A review of minibinder variants against PhoU

The binder covers a mostly helical surface of the bacterial phosphate-specific transport system accessory protein PhoU. A cluster of acidic residues lies at one end of this surface. Beyond it, a phenylalanine flanked by arginines leads into a stretch of valine, isoleucine and alanine side chains bordered by a loop. The binder is a 63-residue minibinder that meets this surface with two helices.

Target sequence: MREYYHSELDEVVHQLVTMSDSVQIAVRDATTALLDANVSVAERVIAGDLRIDAMHDELEQRCFTLLARQAPVAGELRTIVAATQVVADIGRTGDLAKHIAEIARMRYPDHAVPEPLVDSFRRMSDVAQEMVGKAGRTLLDRNLEEAHELVDDDDEMDNLRSSQFRQIVSEEWSHGVDKAVEKAVDAALLGRYYERIADHAVAMGRRIIYIITGEAPEGDDWPTT

Starting binder sequence: MSKKEKKKLRKKLIKEFKVLIRYLFDFVIEALRDYYKGKISYEEFKRRLKIAGDIAQAGENKL

Co-folded model of the target and the binder:
Amino acid sequence: MREYYHSELDEVVHQLVTMSDSVQIAVRDATTALLDANVSVAERVIAGDLRIDAMHDELEQRCFTLLARQAPVAGELRTIVAATQVVADIGRTGDLAKHIAEIARMRYPDHAVPEPLVDSFRRMSDVAQEMVGKAGRTLLDRNLEEAHELVDDDDEMDNLRSSQFRQIVSEEWSHGVDKAVEKAVDAALLGRYYERIADHAVAMGRRIIYIITGEAPEGDDWPTT
Amino acid sequence: MSKKEKKKLRKKLIKEFKVLIRYLFDFVIEALRDYYKGKISYEEFKRRLKIAGDIAQAGENKL
């Protein structure tokens, strides 16, 4: 019975990794739609969110069933509680990918991202995808050092945001960007979506650390030894 | 200051910088709107963008 219960918990973790992989692909494809002004890709990402939502609901229900029908001990309870929070983080990341694709669709046939920001948004997407992928691998491996690396490494997204700001204040923006106001608003919103994706990956890292150590990270202060 | 205290201070400063950049985006967007609506001159617009850029640089220098 106890070995069967741990087998069920391992299966939940593998399904979380599968869901994380699906969301990582959604972020990549949303960015392709955004940068290429490709409404067909945007529509596929938006429609594909229904499958991600179904995975979310199935995993959430499975976690609740394990809580209700099994008598988990402290470590198992930590894993199930953290798993429900990770399901939510992955689900919100899927929502953000959908929102990026919705902006691409809304601006079609125009490019929502003007040429000066294309490389920075491509890099933002790469960073976001890498962090989501690392969170998924760390969840599977339960590697404490990888989880700490994920939680502690956030500077590149911040640097990309400040770099975008500098481009928007440049004369190239006000004189060279068609629909400069609309595109500045879109850039601020899109940049916030990628930043929030990275934040959710960090949150997943904190939940993984809680699974491994049993210590809830209440604030910004995390042990580093 | 301990290593732990230095790390906590840096995280706080980074968080404050993220909030600052969000506010500066809003400020610049409003300056763009005012300029395109003819509410401010090109020279006033350039001055506002320079102020926003200088504030962003000062915030980044604290990191």

All complexes here are modeled, and the binding outcomes drawn from them are predictions, not measurements. Each trial edits the current lead, initially the starting binder, and is compared with it.

Trial 1. p.Leu24Trp makes predicted binding much weaker. In the current lead, Leu24 sits on the binder's first helix and rests against target Phe165. With tryptophan there, the model cannot place the binder reliably, so there are no new contacts to inspect. Both side chains are hydrophobic, which suggests a problem of shape: the broad indole ring probably does not fit where leucine does. The edit is dropped.

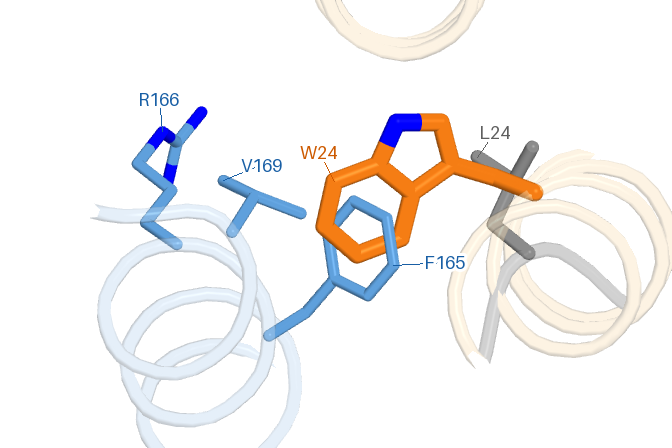
p.Leu24Trp laid onto the earlier pose beside target Phe165, Arg166 and Val169, with the old side chain gray, the new one orange and target residues blue. Each close-up shows one of several predicted models, with close polar atoms joined by dashes; only those that persist from model to model count as bonds in the text.

Trial 2. Predicted effect on affinity, p.Phe25Gln: strongly detrimental. Binder Phe25, on the first helix, lies among target Arg161, Gln164, Phe165, Ile168 and Ala188. The glutamine variant yields no dependable complex. An aromatic ring can cover both nonpolar residues and the carbon stems of polar ones, and a flexible amide is likely a poor substitute. Phe25 stays.

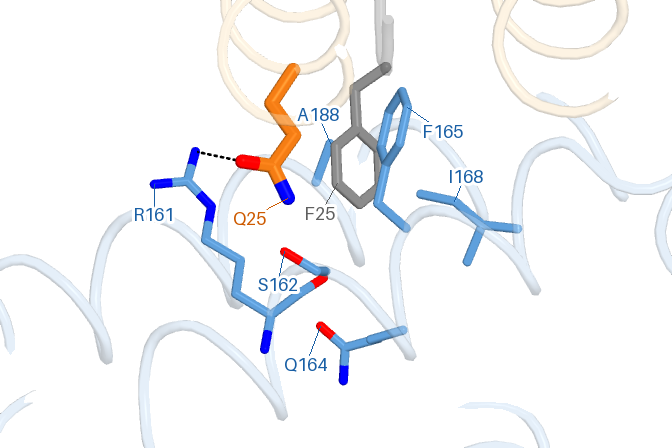
p.Phe25Gln with target Arg161, Gln164, Phe165, Ile168 and Ala188.

Trial 3. My read on p.Tyr36Leu: probably a gain in predicted affinity. Tyr36, late in the binder's first helix, only grazes target Ser174 and Ala180, whereas leucine settles against target Asp178 and Val181. Contacts also appear along the helix: binder Ile21 reaches target Phe165, binder Ile29 reaches target Ala188, and binder Leu32 reaches target Ala184. The smaller side chain may let the whole helix seat more closely. This variant becomes the current lead.

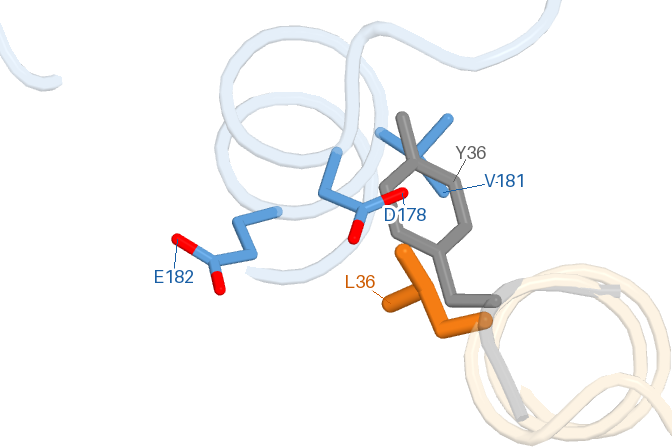
p.Tyr36Leu, with the old binder laid onto the new pose, beside target Asp178, Val181 and Glu182.

Trial 4. p.Ile21Ser makes modeled binding much weaker. Ile21, on the binder's first helix, touches target Ser162 and Phe165 in the current lead. Once it is serine, no trustworthy binding arrangement emerges. Serine is short and polar, so the edit plausibly strips nonpolar cover from the edge of the target's aromatic ring. Isoleucine is retained.

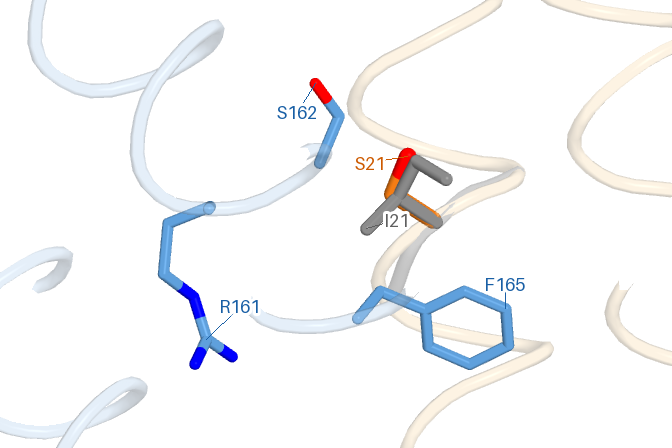
p.Ile21Ser laid onto the earlier pose, with target Arg161, Ser162 and Phe165.

Trial 5. Expected effect on affinity, p.Leu24Val: strongly detrimental. Binder Leu24 leans on target Phe165, and with valine in its place the binder's position becomes uncertain. Valine is shorter and branches next to the backbone, so it may fall short of the ring, and it is also less favorable in a helix. Together with the tryptophan result, this suggests that hydrophobicity alone is not enough here. The current lead stands.

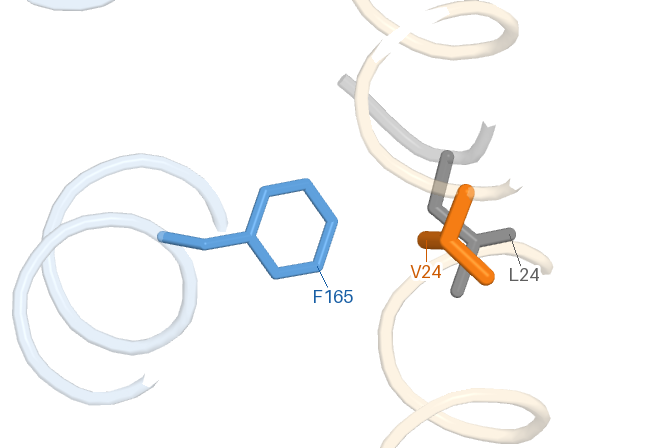
p.Leu24Val beside target Phe165.

Trial 6. My read on p.Leu36His/p.Ala56Trp: probably a large loss in predicted affinity. Binder Leu36 contacts target Asp178 and Val181, while Ala56, on the binder's second helix, contacts target Phe165. The double variant has no well-defined bound position. Histidine may be too polar for the first site, or tryptophan too bulky for the second, but the trial cannot separate these possibilities. Neither edit is kept.

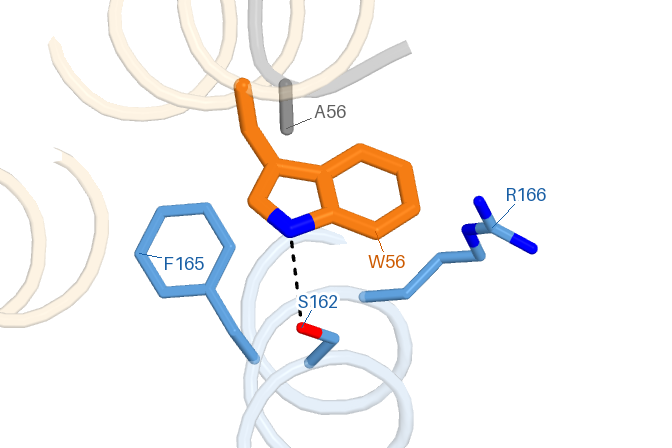
p.Ala56Trp with target Ser162, Phe165 and Arg166.

Trial 7. p.Tyr35Thr/p.Glu60Trp makes computed binding much weaker. Binder Tyr35, on the first helix, lies against target Val181, and binder Glu60, on the second, forms a salt bridge with target Arg166. The variant's complex is too uncertain to read. Threonine has less reach than tyrosine, and tryptophan has no charge to pair with arginine, so either edit or both could be responsible. Both are set aside.

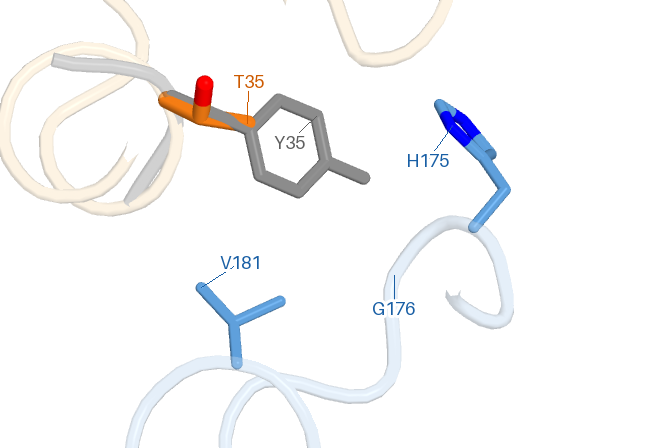
p.Tyr35Thr laid onto the earlier pose, with target His175, Gly176 and Val181.

Trial 8. Predicted effect on affinity, p.Ile14Lys: beneficial. Ile14, on the binder's first helix, faces the acidic cluster but hardly reaches target Asp155 and Asp158. Lysine lies along Asp155 and forms a salt bridge with it. The likely source of the gain is that a long, positively charged side chain complements carboxylates to which isoleucine offers little. Lys14 joins Leu36 in the current lead.

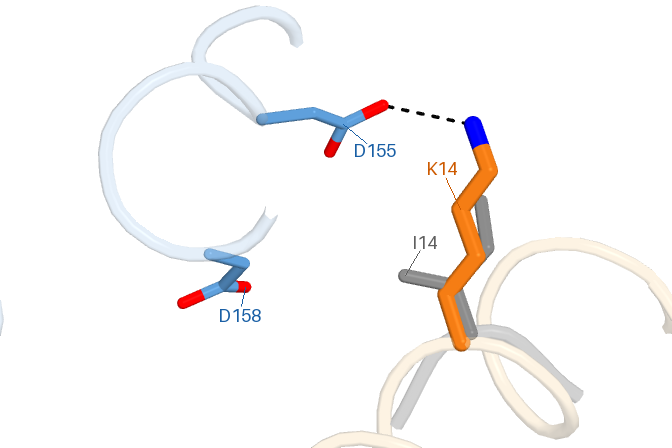
p.Ile14Lys with target Asp155 and Asp158.

Trial 9. My read on p.Val28Trp/p.Ala52Val: probably a large loss in modeled affinity. Val28, on the binder's first helix, nestles against target Phe165 and Val169, and Ala52, on its second, just brushes the same phenylalanine. The model finds no convincing placement for the variant. Both edits add bulk near one target ring, so crowding is a reasonable inference, though neither can be singled out. The current lead is unchanged.

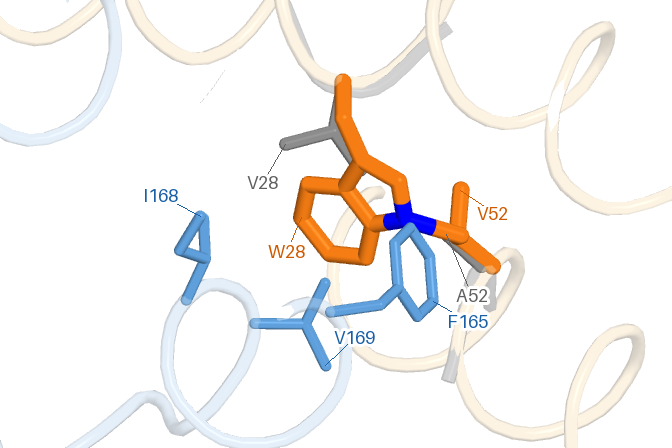
p.Val28Trp/p.Ala52Val laid onto the earlier pose, with target Phe165, Ile168 and Val169.

Trial 10. p.Leu32Met/p.Ala56Glu makes predicted binding stronger. On the binder's first helix, Met32 keeps leucine's contacts with target Val181, Ala184 and Val185 and extends to Ile168. On its second, Glu56 preserves alanine's contact with target Phe165 and also lies against target Arg166, forming a salt bridge. Elsewhere, binder Phe45 gains target Val181, binder Ile21 loses target Phe165, and binder Gln57 gives up its hydrogen bond to target Arg166. Methionine's flexible reach and glutamate's charge could each help, but their shares are unknown. Both edits pass into the current lead.

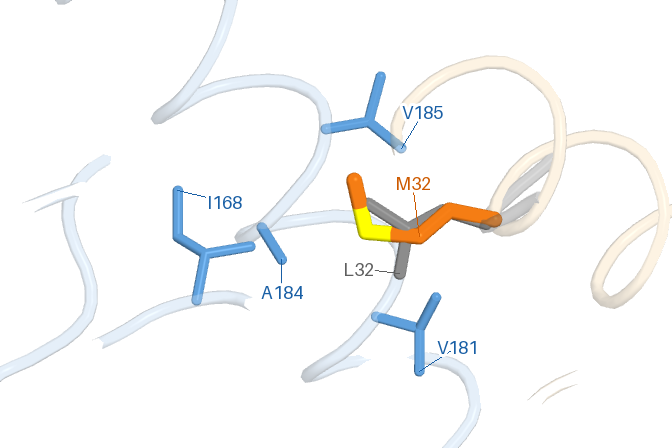
p.Leu32Met with target Ile168, Val181, Ala184 and Val185.

Trial 11. Computed effect on affinity, p.Phe25Ser: detrimental. In the current lead, binder Phe25 presses against target Arg161, Gln164, Phe165 and Ala188. Serine makes only glancing contact with Arg161, Phe165 and Ala188. Binder Ile21, Arg22 and Ile29 pick up contacts with target Phe165, Arg192 and Leu189, respectively, but these apparently do not make up for the missing ring. The edit is not carried forward.

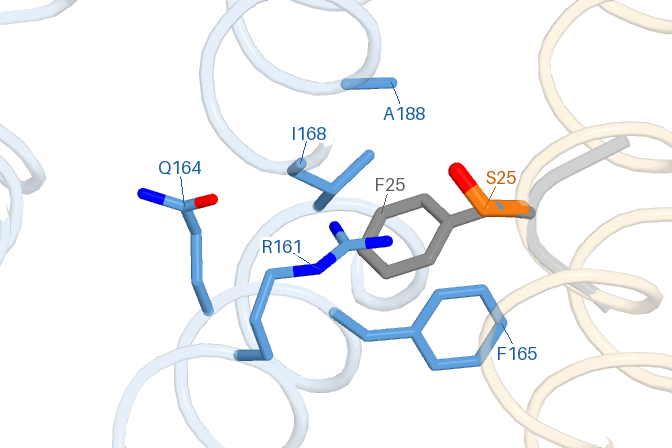
p.Phe25Ser with target Arg161, Gln164, Phe165, Ile168 and Ala188.

Trial 12. My read on p.Leu24Ile: probably a large loss in predicted affinity. Isoleucine still touches target Phe165, as leucine does, and binder Lys15 even gains a salt bridge with target Asp220. The contacts therefore do not explain the result. Like valine, isoleucine branches next to the backbone, and the losses with both and with tryptophan suggest a need for leucine's particular shape. The binder keeps Leu24.

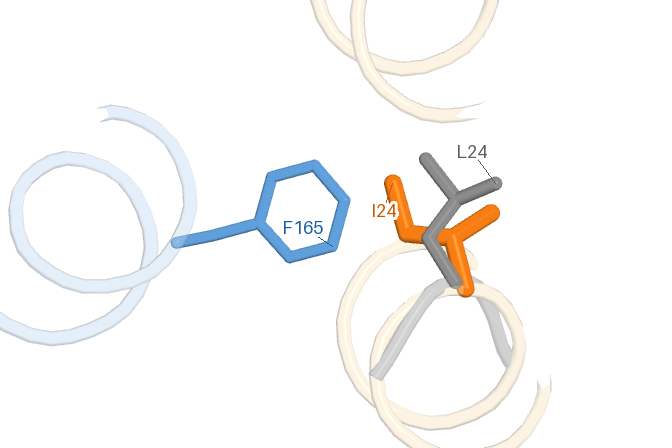
p.Leu24Ile beside target Phe165.

Trial 13. p.Lys46Arg makes no real difference to predicted binding. Lys46, on the binder's second helix, rests against Glu171 in the target's loop, whereas arginine donates a hydrogen bond to the backbone of target Val169. Binder Tyr35 also moves its hydrogen bond from the backbone of target Gly176 to target Asp178. The charge is conserved and the exchanges seem to balance, so the current lead keeps lysine.

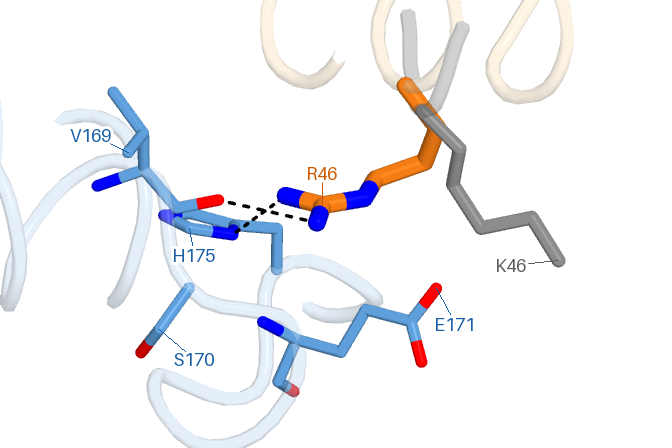
p.Lys46Arg with target Val169, Ser170, Glu171 and His175.

Trial 14. Effect on affinity, p.Lys11His: essentially none expected. Lys11, early in the binder's first helix, forms a salt bridge with target Asp152 in the starting complex but only skims that residue in the current lead. Histidine is similarly peripheral, just brushing target Asp220. There appears to be little to lose or gain in this exchange, and it is not adopted.

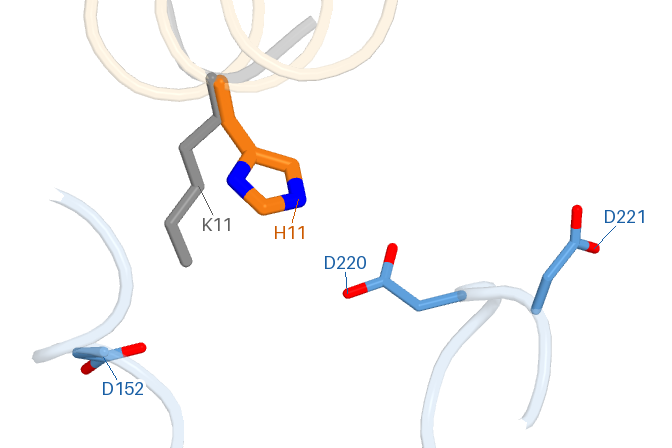
p.Lys11His with target Asp152, Asp220 and Asp221.

Trial 15. My read on p.Phe45Met: probably no real difference in predicted affinity. At this position on the binder's second helix, phenylalanine and methionine both contact target Val181. Binder Tyr35 again trades its hydrogen bond to the backbone of target Gly176 for one to target Asp178. A sizable nonpolar side chain seems sufficient here, with or without a ring. Phe45 remains in the current lead.

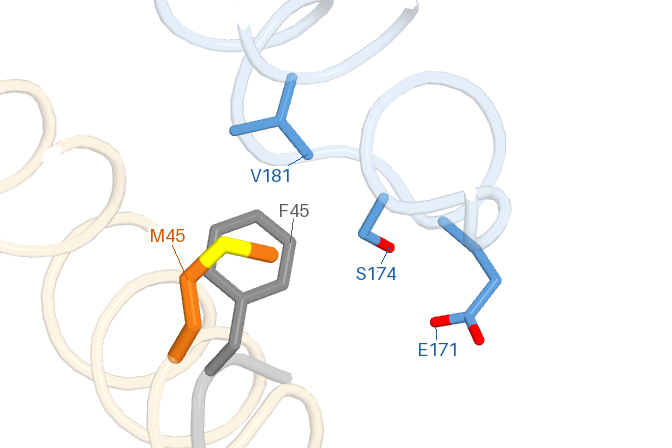
p.Phe45Met with target Glu171, Ser174 and Val181.

Trial 16. p.Phe25Glu makes modeled binding weaker. Glutamate forms salt bridges with target Arg161 and Arg192 and still touches Phe165, but it lacks the ring's contacts with target Gln164 and Ala188. Binder Lys14 also gains packing against target Asp155, and a backbone hydrogen bond links binder Arg22 to target Arg192. The charge pairs presumably fail to repay the lost nonpolar surface and the cost of drawing a carboxylate out of water. The edit is dropped.

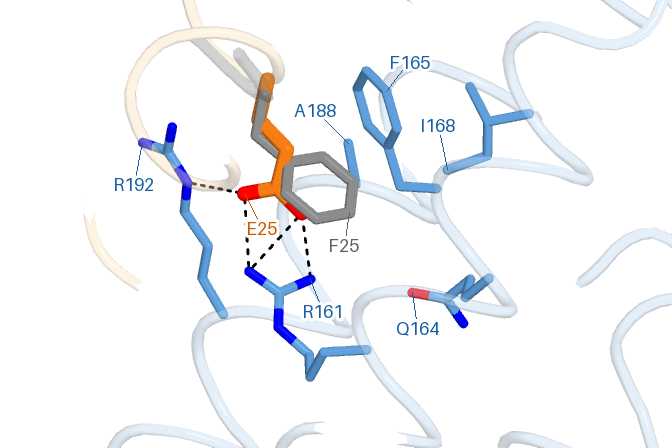
p.Phe25Glu with target Arg161, Gln164, Phe165, Ile168, Ala188 and Arg192.

The best design overall is the variant from trial 10, which carries p.Ile14Lys/p.Leu32Met/p.Tyr36Leu/p.Ala56Glu. Its predicted binding is far better than that of the starting binder, and its interface is modeled with confidence.

Final binder sequence: MSKKEKKKLRKKLKKEFKVLIRYLFDFVIEAMRDYLKGKISYEEFKRRLKIAGDIEQAGENKL

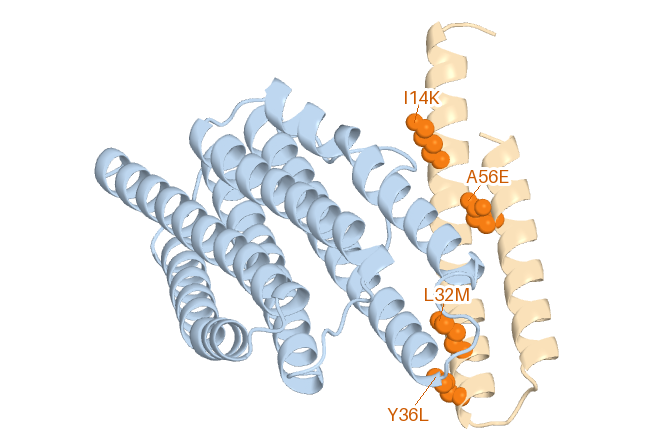
The whole final complex, with the target pale blue, the binder pale orange and the side chains that differ from the start as orange spheres.

The predictions favor a closely fitted nonpolar center around target Phe165, built from binder Leu24, Phe25 and Val28, with Ile21 alongside. Position 24 prefers leucine to every alternative tried, and position 25 prefers its aromatic ring to glutamine, serine or glutamate. Toward target Val181, they favor leucine over tyrosine at binder position 36 and accept phenylalanine or methionine at 45. Binder Met32 reaches across this patch to target Ile168, although its benefit is seen only together with binder Glu56.

Around that center, the predictions favor complementary charge. Binder Lys14 pairs with target Asp155, and binder Glu56 and Glu60 pair with target Arg166. Binder Lys18 and Arg22, which no trial varies, between them engage target Asp154, Asp158, Glu195 and Asp199. The edits tried at binder positions 11 and 46 matter little. The changes to avoid are small or polar side chains at binder positions 21 and 25 and any of the tested reshapings of Leu24. On the less certain evidence of paired edits, the predictions also disfavor added bulk at 28 and 52, histidine at 36 with tryptophan at 56, and threonine at 35 with tryptophan at 60.